# Fitting a minibinder to a bacterial peptidyl-prolyl cis-trans isomerase

How does a small protein cover an oily, aromatic pocket whose rim is made of charged side chains and glycine-rich loops? It has to bury nonpolar surface without stranding the polar groups nearby. That is the problem posed by our target, a bacterial peptidyl-prolyl cis-trans isomerase.

The target sequence is: MKKIFFCLTLTLATLLTGCGGGSNNTPSGPTLLQTTDTLVGTGASAVAGNTLTVNYTGWLYDATAAQNHGKQFDSSVGRAPFSFKLGAGQVIAGWDQGMVGMKVGGKRTLIIPSALGYGSSGAGGGLIPPNAALVFDVELIAIQ

Our starting binder, 70 residues long, is: EDYEIFLVLEEDGLRLEFIEENGYFTIDYREEDEDGIYEELFILPMKKNSEETIELFEKYFEEQKEYFKQ

Modelled complex:
Amino acid sequence: MKKIFFCLTLTLATLLTGCGGGSNNTPSGPTLLQTTDTLVGTGASAVAGNTLTVNYTGWLYDATAAQNHGKQFDSSVGRAPFSFKLGAGQVIAGWDQGMVGMKVGGKRTLIIPSALGYGSSGAGGGLIPPNAALVFDVELIAIQ
Amino acid sequence: EDYEIFLVLEEDGLRLEFIEENGYFTIDYREEDEDGIYEELFILPMKKNSEETIELFEKYFEEQKEYFKQ
């Protein structure tokens, strides 16, 4: 099979069926990055410049939900783990800042304020709304 | 309307479209085999980085391709 890749500009009409039924009185969420090691790993510790391989699940932050898990918007579970260079701006800032010091085999919860996530733009055609804080559970599989 | 297909990678029944919006990416993930087509849209925590963005996506595709073949 030949690798085919193709870059073009595509204009999409995004249809959002969800009316803005959310309350404007919903707490805006955290203003600072919060990290909690749910399992401390036994292997090497991550520093900027390392390539990390992780499993993760991400939710919108919901102050009223257990573990602040609002709507899930992605998970690497069921797919290959994700690899990126830490501190290189390849990922949202909350990841670049929040995973420093994780040890291989460890698990960490990141509560990411919108400024360190997707900001006022949001993402995914509104799946992540503007100014949304995020929660990620991350497992560090490997450092390279 | 401000969506843009940034990159499309396809091999062996796996196709990834990297769709850019405001410097962030949505992935259109598609698997096709004898039994049919599975398709999912999700948001990776990736940012556009002009120096290594294509390399990162190519590495991601290879990792998914190897997983898909298992």
């Amino acid at each position: 099979m030949k690798k085919i890749f193709f870059c073009l500009t595509l204009t999409l009409a995004t249809l959002l069926t969800g009316c803005g039924g959310g309350s404007n009185n919903t707490p805006s969420g955290p203003t600072l990055l919060q990290t909690t090691d749910t399992l401390v790993g036994t292997g090497a510790s991550a520093v900027a410049g390392n390539t990390l391989t992780v499993n993760y699940t991400g939710w919108l932050y919901d102050a009223t939900a257990a573990q602040n898990h609002g709507k899930q918007f992605d998970s690497s579970v069921g797919r290959a783990p994700f690899s990126f260079k830490l501190g290189a701006g390849q990922v949202i800032a909350g990841w670049d800042q929040g995973m420093v010091g994780m040890k291989v085999g460890g698990k960490r919860t990141l509560i990411i304020p919108s400024a360190l996530g997707y900001g006022s733009s949001g993402a995914g055609g509104g799946l992540i709304p503007p100014n949304a804080a995020l929660v990620f559970d991350v497992e560090l599989i490997a450092i390279q | 309307e401000d969506y843009e297909i940034f990159l499309v990678l396809e091999e062996d029944g796996l196709r990834l479209e990297f769709i850019e919006e405001n410097g962030y990416f949505t992935i259109d993930y598609r698997e096709e085999d004898e039994d049919g087509i599975y398709e999912e849209l999700f948001i990776l925590p990736m940012k556009k980085n002009s120096e290594e963005t294509i390399e990162l996506f190519e590495k991601y595709f290879e990792e998914q391709k190897e997983y898909f073949k298992q």

All structures and outcomes here are computed, so each statement about binding is a prediction from a modelled interface. We compare every trial with the parent, the best design so far, and replacements are always in the binder.

## The pocket loop and its surroundings

Trial 1 puts methionine in place of Tyr3, arginine in place of Pro45, methionine in place of Asn49 and arginine in place of Leu56. It scores far below the parent. The parent's Pro45 nestles against the target's Tyr56, Ile92 and Trp95, with a backbone hydrogen bond to Ile92. A charge plausibly suits that pocket poorly, but the variant cannot be placed reliably, and any of the replacements could contribute.

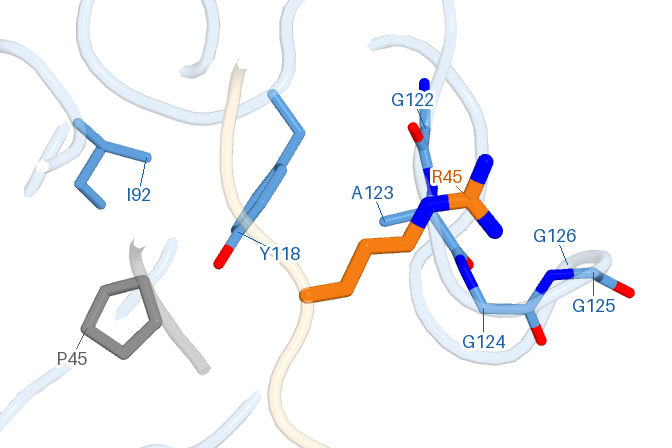
Arginine in place of Pro45, laid onto the parent's pose near target Ile92 and Tyr118, with the old side chain gray, the new one orange and target residues blue. Here and below, any dashes link polar atoms that lie close in one sampled model; the text goes by what most predictions agree on, which may be fewer bonds.

Trial 2, with threonine in place of Tyr3 and valine in place of Pro45, scores about level with the parent, which stays. Position 3 loses the target's Leu12, and in a shifted pose valine only grazes the pocket. These thinner contacts do not explain the tie.

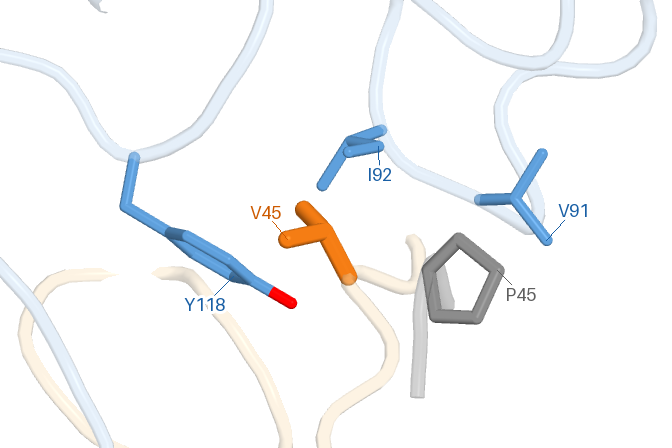
Valine in place of Pro45 near target Val91, Ile92 and Tyr118, with the parent laid onto the new pose.

Trial 3 brings leucine in place of Glu10, methionine in place of Asn49, and alanine in place of both Pro45 and Phe61. The set is predicted to diminish binding greatly, and no dependable pose emerges. Alanine may underfill the pocket, while methionine cannot reproduce Asn49's hydrogen bond to the target's Ala88 backbone.

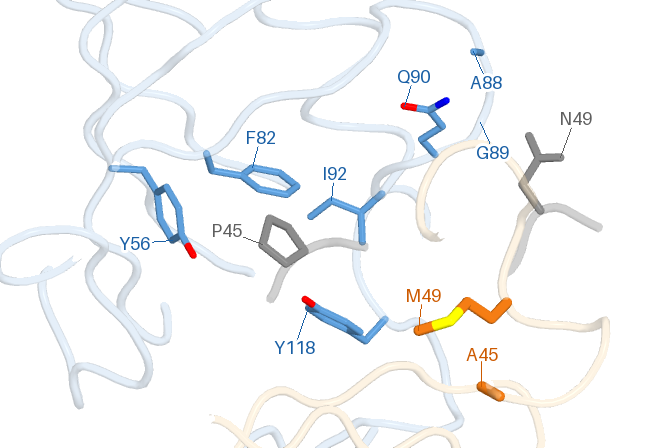
Alanine in place of Pro45 and methionine in place of Asn49, laid onto the parent's pose near target Tyr56, Ala88 and Ile92.

In trial 4, phenylalanine in place of Asp12 and serine in place of Lys47 leave predicted binding about unchanged, and neither is kept. Position 12 has no lasting partner. Serine loses the target's Ile92 but hydrogen bonds to its Gly89 and preserves the backbone bond to its Gln90, so the main chain may matter most here.

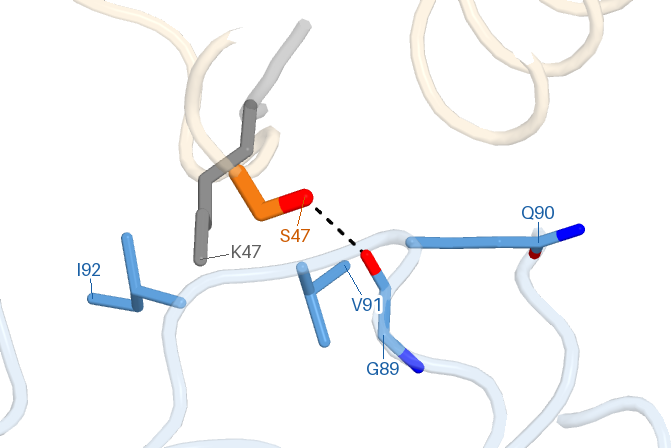
Serine in place of Lys47 beside target Gly89, Gln90, Val91 and Ile92.

Trial 5 has phenylalanine in place of Val8, aspartate in place of Glu11, tryptophan in place of Asp12 and tyrosine in place of Pro45. It scores far below the parent. Of these positions only 45 steadily touches the target in the parent, so we might suspect an overcrowded pocket, though the new pose is too uncertain to tell.

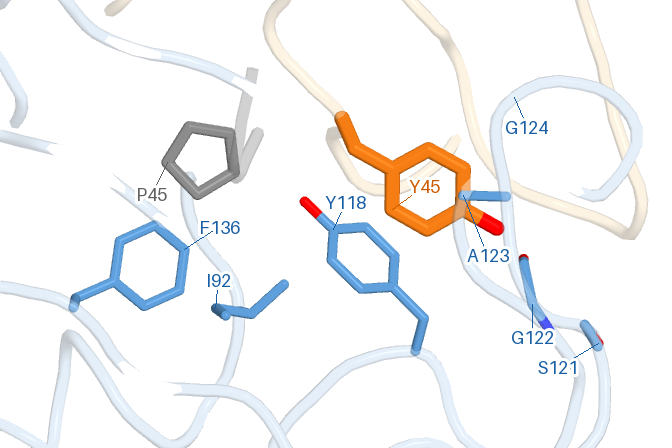
Tyrosine in place of Pro45, laid onto the parent's pose near target Ile92, Tyr118 and Phe136.

## The strands and the pocket's edge

Trial 6 puts methionine in place of Tyr29 and tyrosine in place of Glu31, both on the third strand. It scores far above the parent, and we carry both forward. Methionine lies against the target's Arg79, as the old ring does, while Tyr31 finds no steady partner. The pose shifts, perhaps because a slimmer residue 29 lets the binder settle differently, but the contacts show no clear cause.

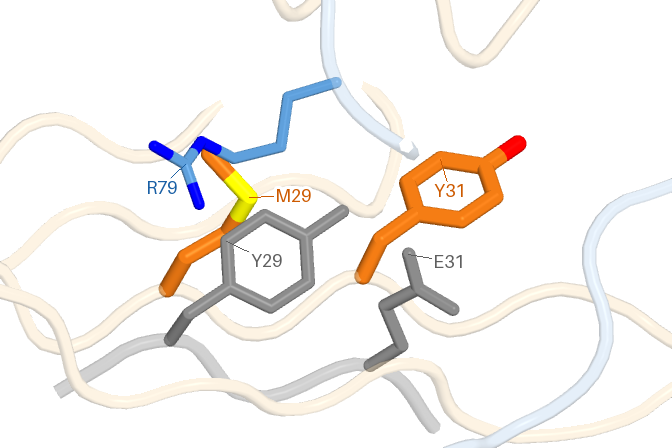
Methionine in place of Tyr29 and tyrosine in place of Glu31, with target Arg79.

In trial 7, glutamate in place of Asp33 and tryptophan in place of Ile43 are predicted to diminish binding. Position 33 stays out of contact. Ile43, in the pocket loop, touches the target's Tyr118, Ala123, Gly124, Leu127 and Ile128, whereas tryptophan keeps only Gly124 and Leu127. The pose moves, suggesting that the broad ring fits poorly.

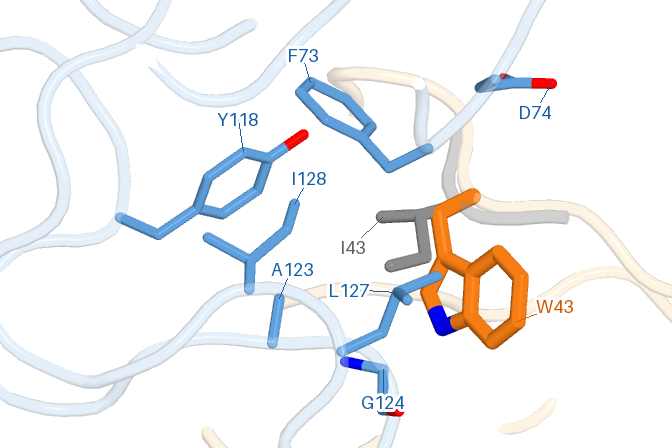
Tryptophan in place of Ile43 near target Tyr118, Gly124 and Leu127.

Trial 8 combines phenylalanine in place of Tyr24, valine in place of Glu40, methionine in place of Ile43 and tryptophan in place of Phe68. It scores below the parent. Positions 24, 43 and 68 keep their neighbours, but valine forfeits Glu40's salt bridge to the target's Arg79, a possible cause.

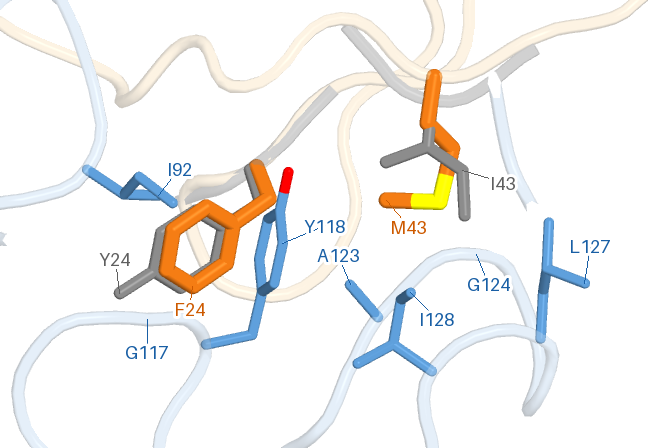
Methionine in place of Ile43 and phenylalanine in place of Tyr24, near target Ile92, Tyr118 and Leu127.

With asparagine in place of Asp35 and isoleucine in place of Tyr38, trial 9 roughly ties the parent, which we retain. Neither position engages the target steadily, before or after.

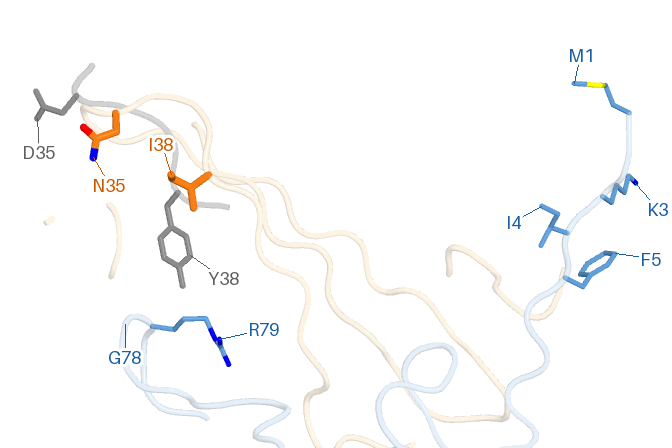
Isoleucine in place of Tyr38 and asparagine in place of Asp35, with target Ile4, Gly78 and Arg79.

Trial 10 puts tyrosine in place of Met29 and methionine in place of Tyr38. Predicted binding diminishes sharply. Residue 29 still meets the target's Arg79, and residue 38 remains unengaged. Since position 38 tolerates isoleucine, the ring at 29 is the likelier burden.

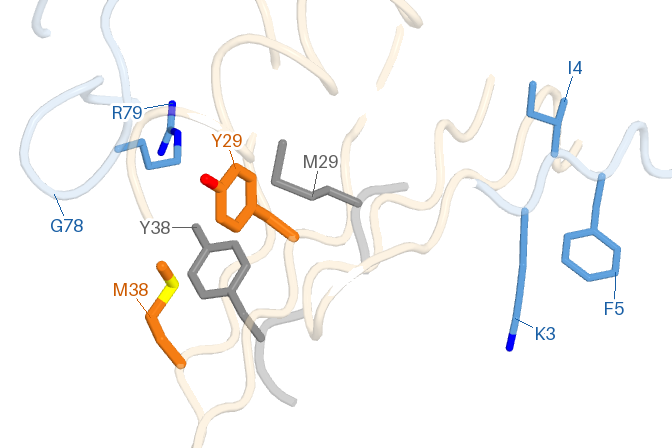
Tyrosine in place of Met29 and methionine in place of Tyr38, with target Gly78 and Arg79.

Trial 11, with histidine in place of Ile43 and asparagine in place of Met46, scores below the parent. Histidine hydrogen bonds to the target's Tyr118 but leaves its Gly124, Leu127 and Ile128, and asparagine gives up Met46's contact with target Phe82. The polar bond apparently cannot repay the lost nonpolar packing.

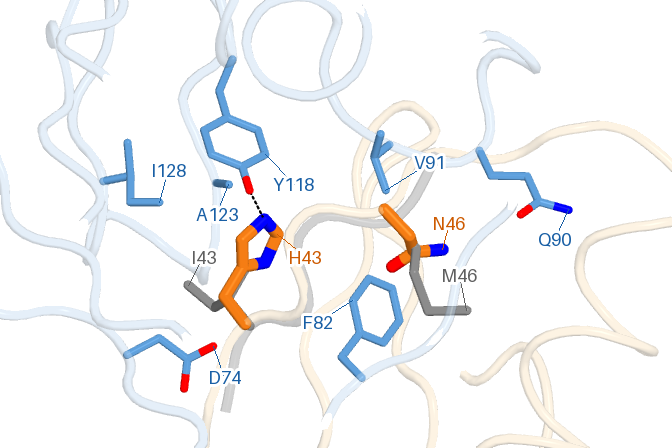
Histidine in place of Ile43 and asparagine in place of Met46, near target Phe82 and Tyr118.

## The helix and strands along the arginine rim

Trial 12 has tyrosine in place of Phe42, valine in place of Ile43, asparagine in place of Lys59 and tryptophan in place of Gln64. It scores far below the parent. There, Phe42 rests on the target's Asp74 and Arg79, and the helix's Gln64 hydrogen bonds to the target's Ala80 backbone. Added bulk could disturb either, but without a trustworthy pose we cannot assign blame.

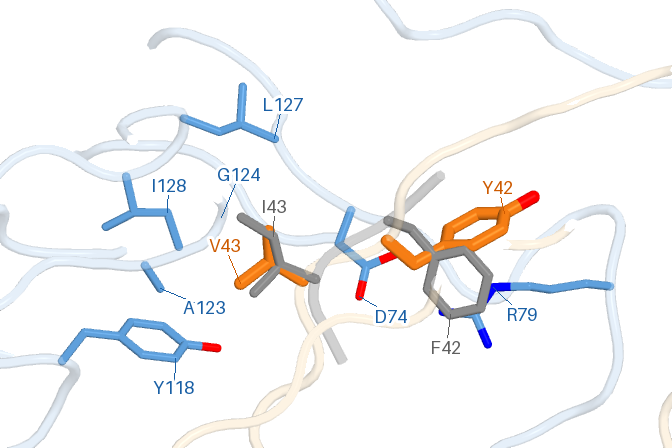
Valine in place of Ile43 and tyrosine in place of Phe42, with target Asp74, Arg79 and Tyr118.

Trial 13 brings tyrosine in place of both Gly36 and Glu40, serine in place of Leu56 and glycine in place of Tyr60. These are predicted to diminish binding greatly, and the pose is unresolved. The side chains lost at 40, 56 and 60 meet the target's Arg79, Gln90 and Phe82 in the parent, and glycine may also loosen the helix.

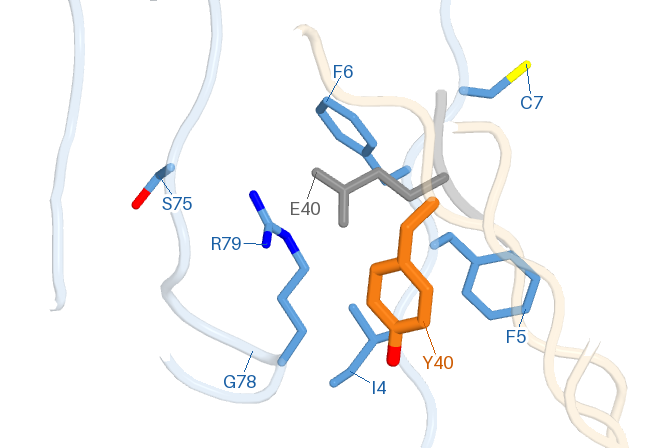
Tyrosine in place of Glu40, with target Ser75, Gly78 and Arg79.

In trial 14, leucine in place of Asn49 and glutamine in place of Tyr67 score far below the parent, again without a reliable pose. Leucine's side chain cannot hydrogen bond to the target's Ala88, and glutamine lacks the ring that covers the target's Gly78, Arg79 and Ala80. Either loss could matter.

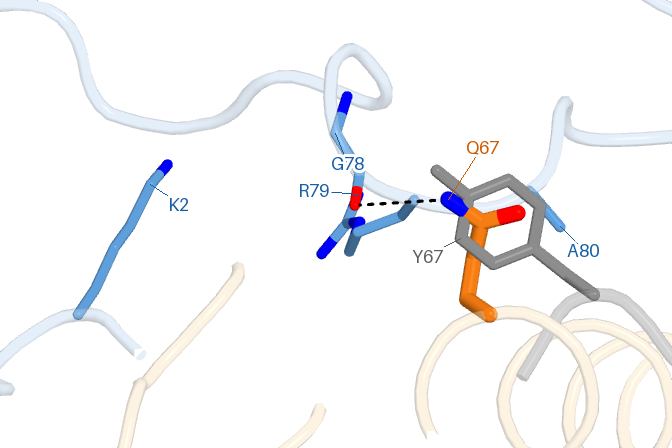
Glutamine in place of Tyr67, with target Gly78, Arg79 and Ala80.

Trial 15 puts glutamine in place of Met29 and arginine in place of Phe42, and is predicted to diminish binding. Arginine gains a salt bridge to the target's Asp74 and hydrogen bonds to its Tyr56 and Ser75. Yet it also sits close to the target's Arg79, with which residue 29 loses contact. Repulsion and a shifted pose may outweigh the new bonds.

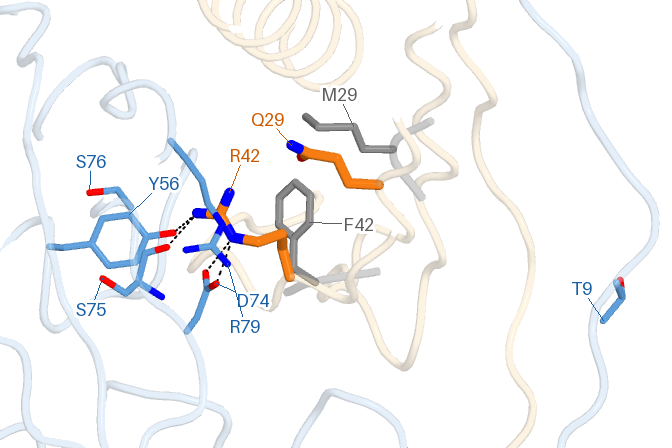
Arginine in place of Phe42 and glutamine in place of Met29, with target Tyr56, Asp74 and Arg79.

Trial 16 has alanine in place of Met29, methionine in place of Glu39, and isoleucine in place of both Tyr38 and Phe57. It scores far above the parent and succeeds it. None of the new side chains steadily touches the target, so the effect looks indirect. The binder's Ile43 trades target Tyr118 for Phe73 and a backbone hydrogen bond to Asp74, while the binder's Phe68 reaches target Arg79. Alanine may make room for this, though its contribution is not isolated.

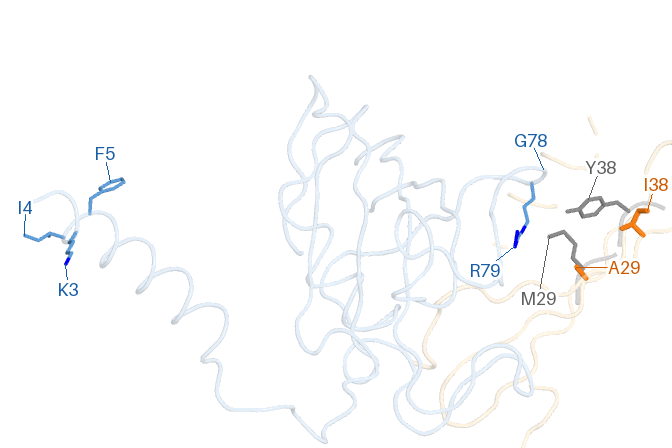
Alanine in place of Met29 and isoleucine in place of Tyr38, with target Gly78 and Arg79.

Trial 17, with methionine in place of Tyr24 and aspartate in place of Tyr67, scores far below the parent. Methionine still touches the target's Ile92 and Tyr118. Aspartate loses the target's Gly78 and forms no salt bridge with its Arg79, and the shifted pose undoes the binder's new Ile43 contacts. One or both rings probably help seat the binder.

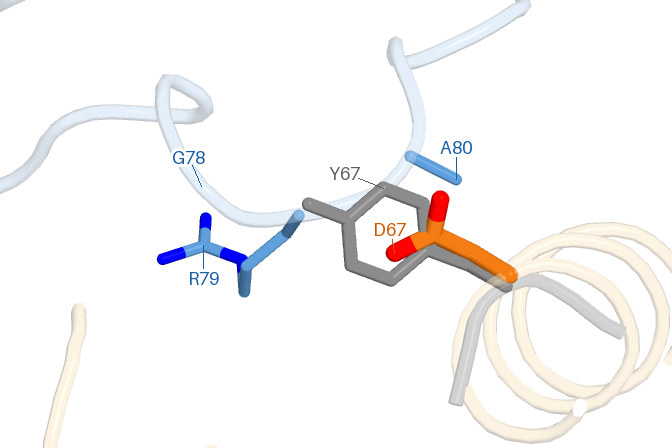
Aspartate in place of Tyr67 near target Gly78, Arg79 and Ala80, with the parent laid onto the new pose.

## The interface as a whole

The best design comes from trial 16 and scores far above the start. It carries Ala29, Tyr31, Ile38, Met39 and Ile57.

Its sequence is: EDYEIFLVLEEDGLRLEFIEENGYFTIDARYEDEDGIIMELFILPMKKNSEETIELIEKYFEEQKEYFKQ

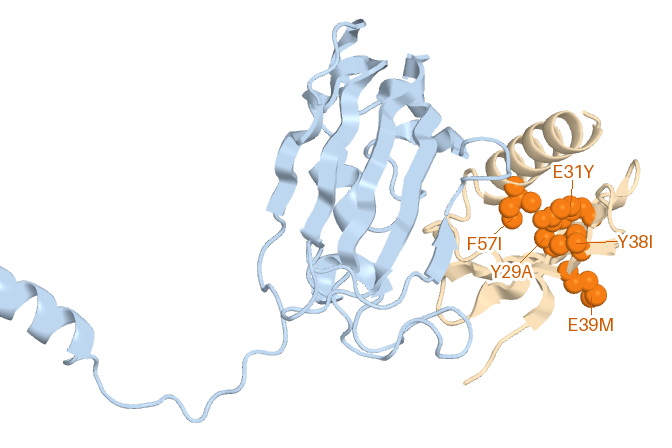
The final complex, with the target pale blue, the binder pale orange and side chains that differ from the start as orange spheres.

So what does this target want? The predictions favor a nonpolar loop in its pocket: Ile43 against the target's Phe73 and Leu127, Leu44 and Met46 on its Phe82, and compact Pro45 beside its Trp95, although valine is tolerated. Hydrogen bonds from the binder's backbone at 45 and 47, and from its Asn49, secure that loop.

Around the rim, they favor keeping the binder's aromatic rings at 24, 42, 60 and 67, with glutamine at 64 and a small residue at 29, near the target's Arg79. They argue against tyrosine at 29, large rings at 43 or 45, positive charge at 42 or 45, and trading nonpolar packing for polar bonds. Because every trial combines replacements, each of these preferences remains an inference.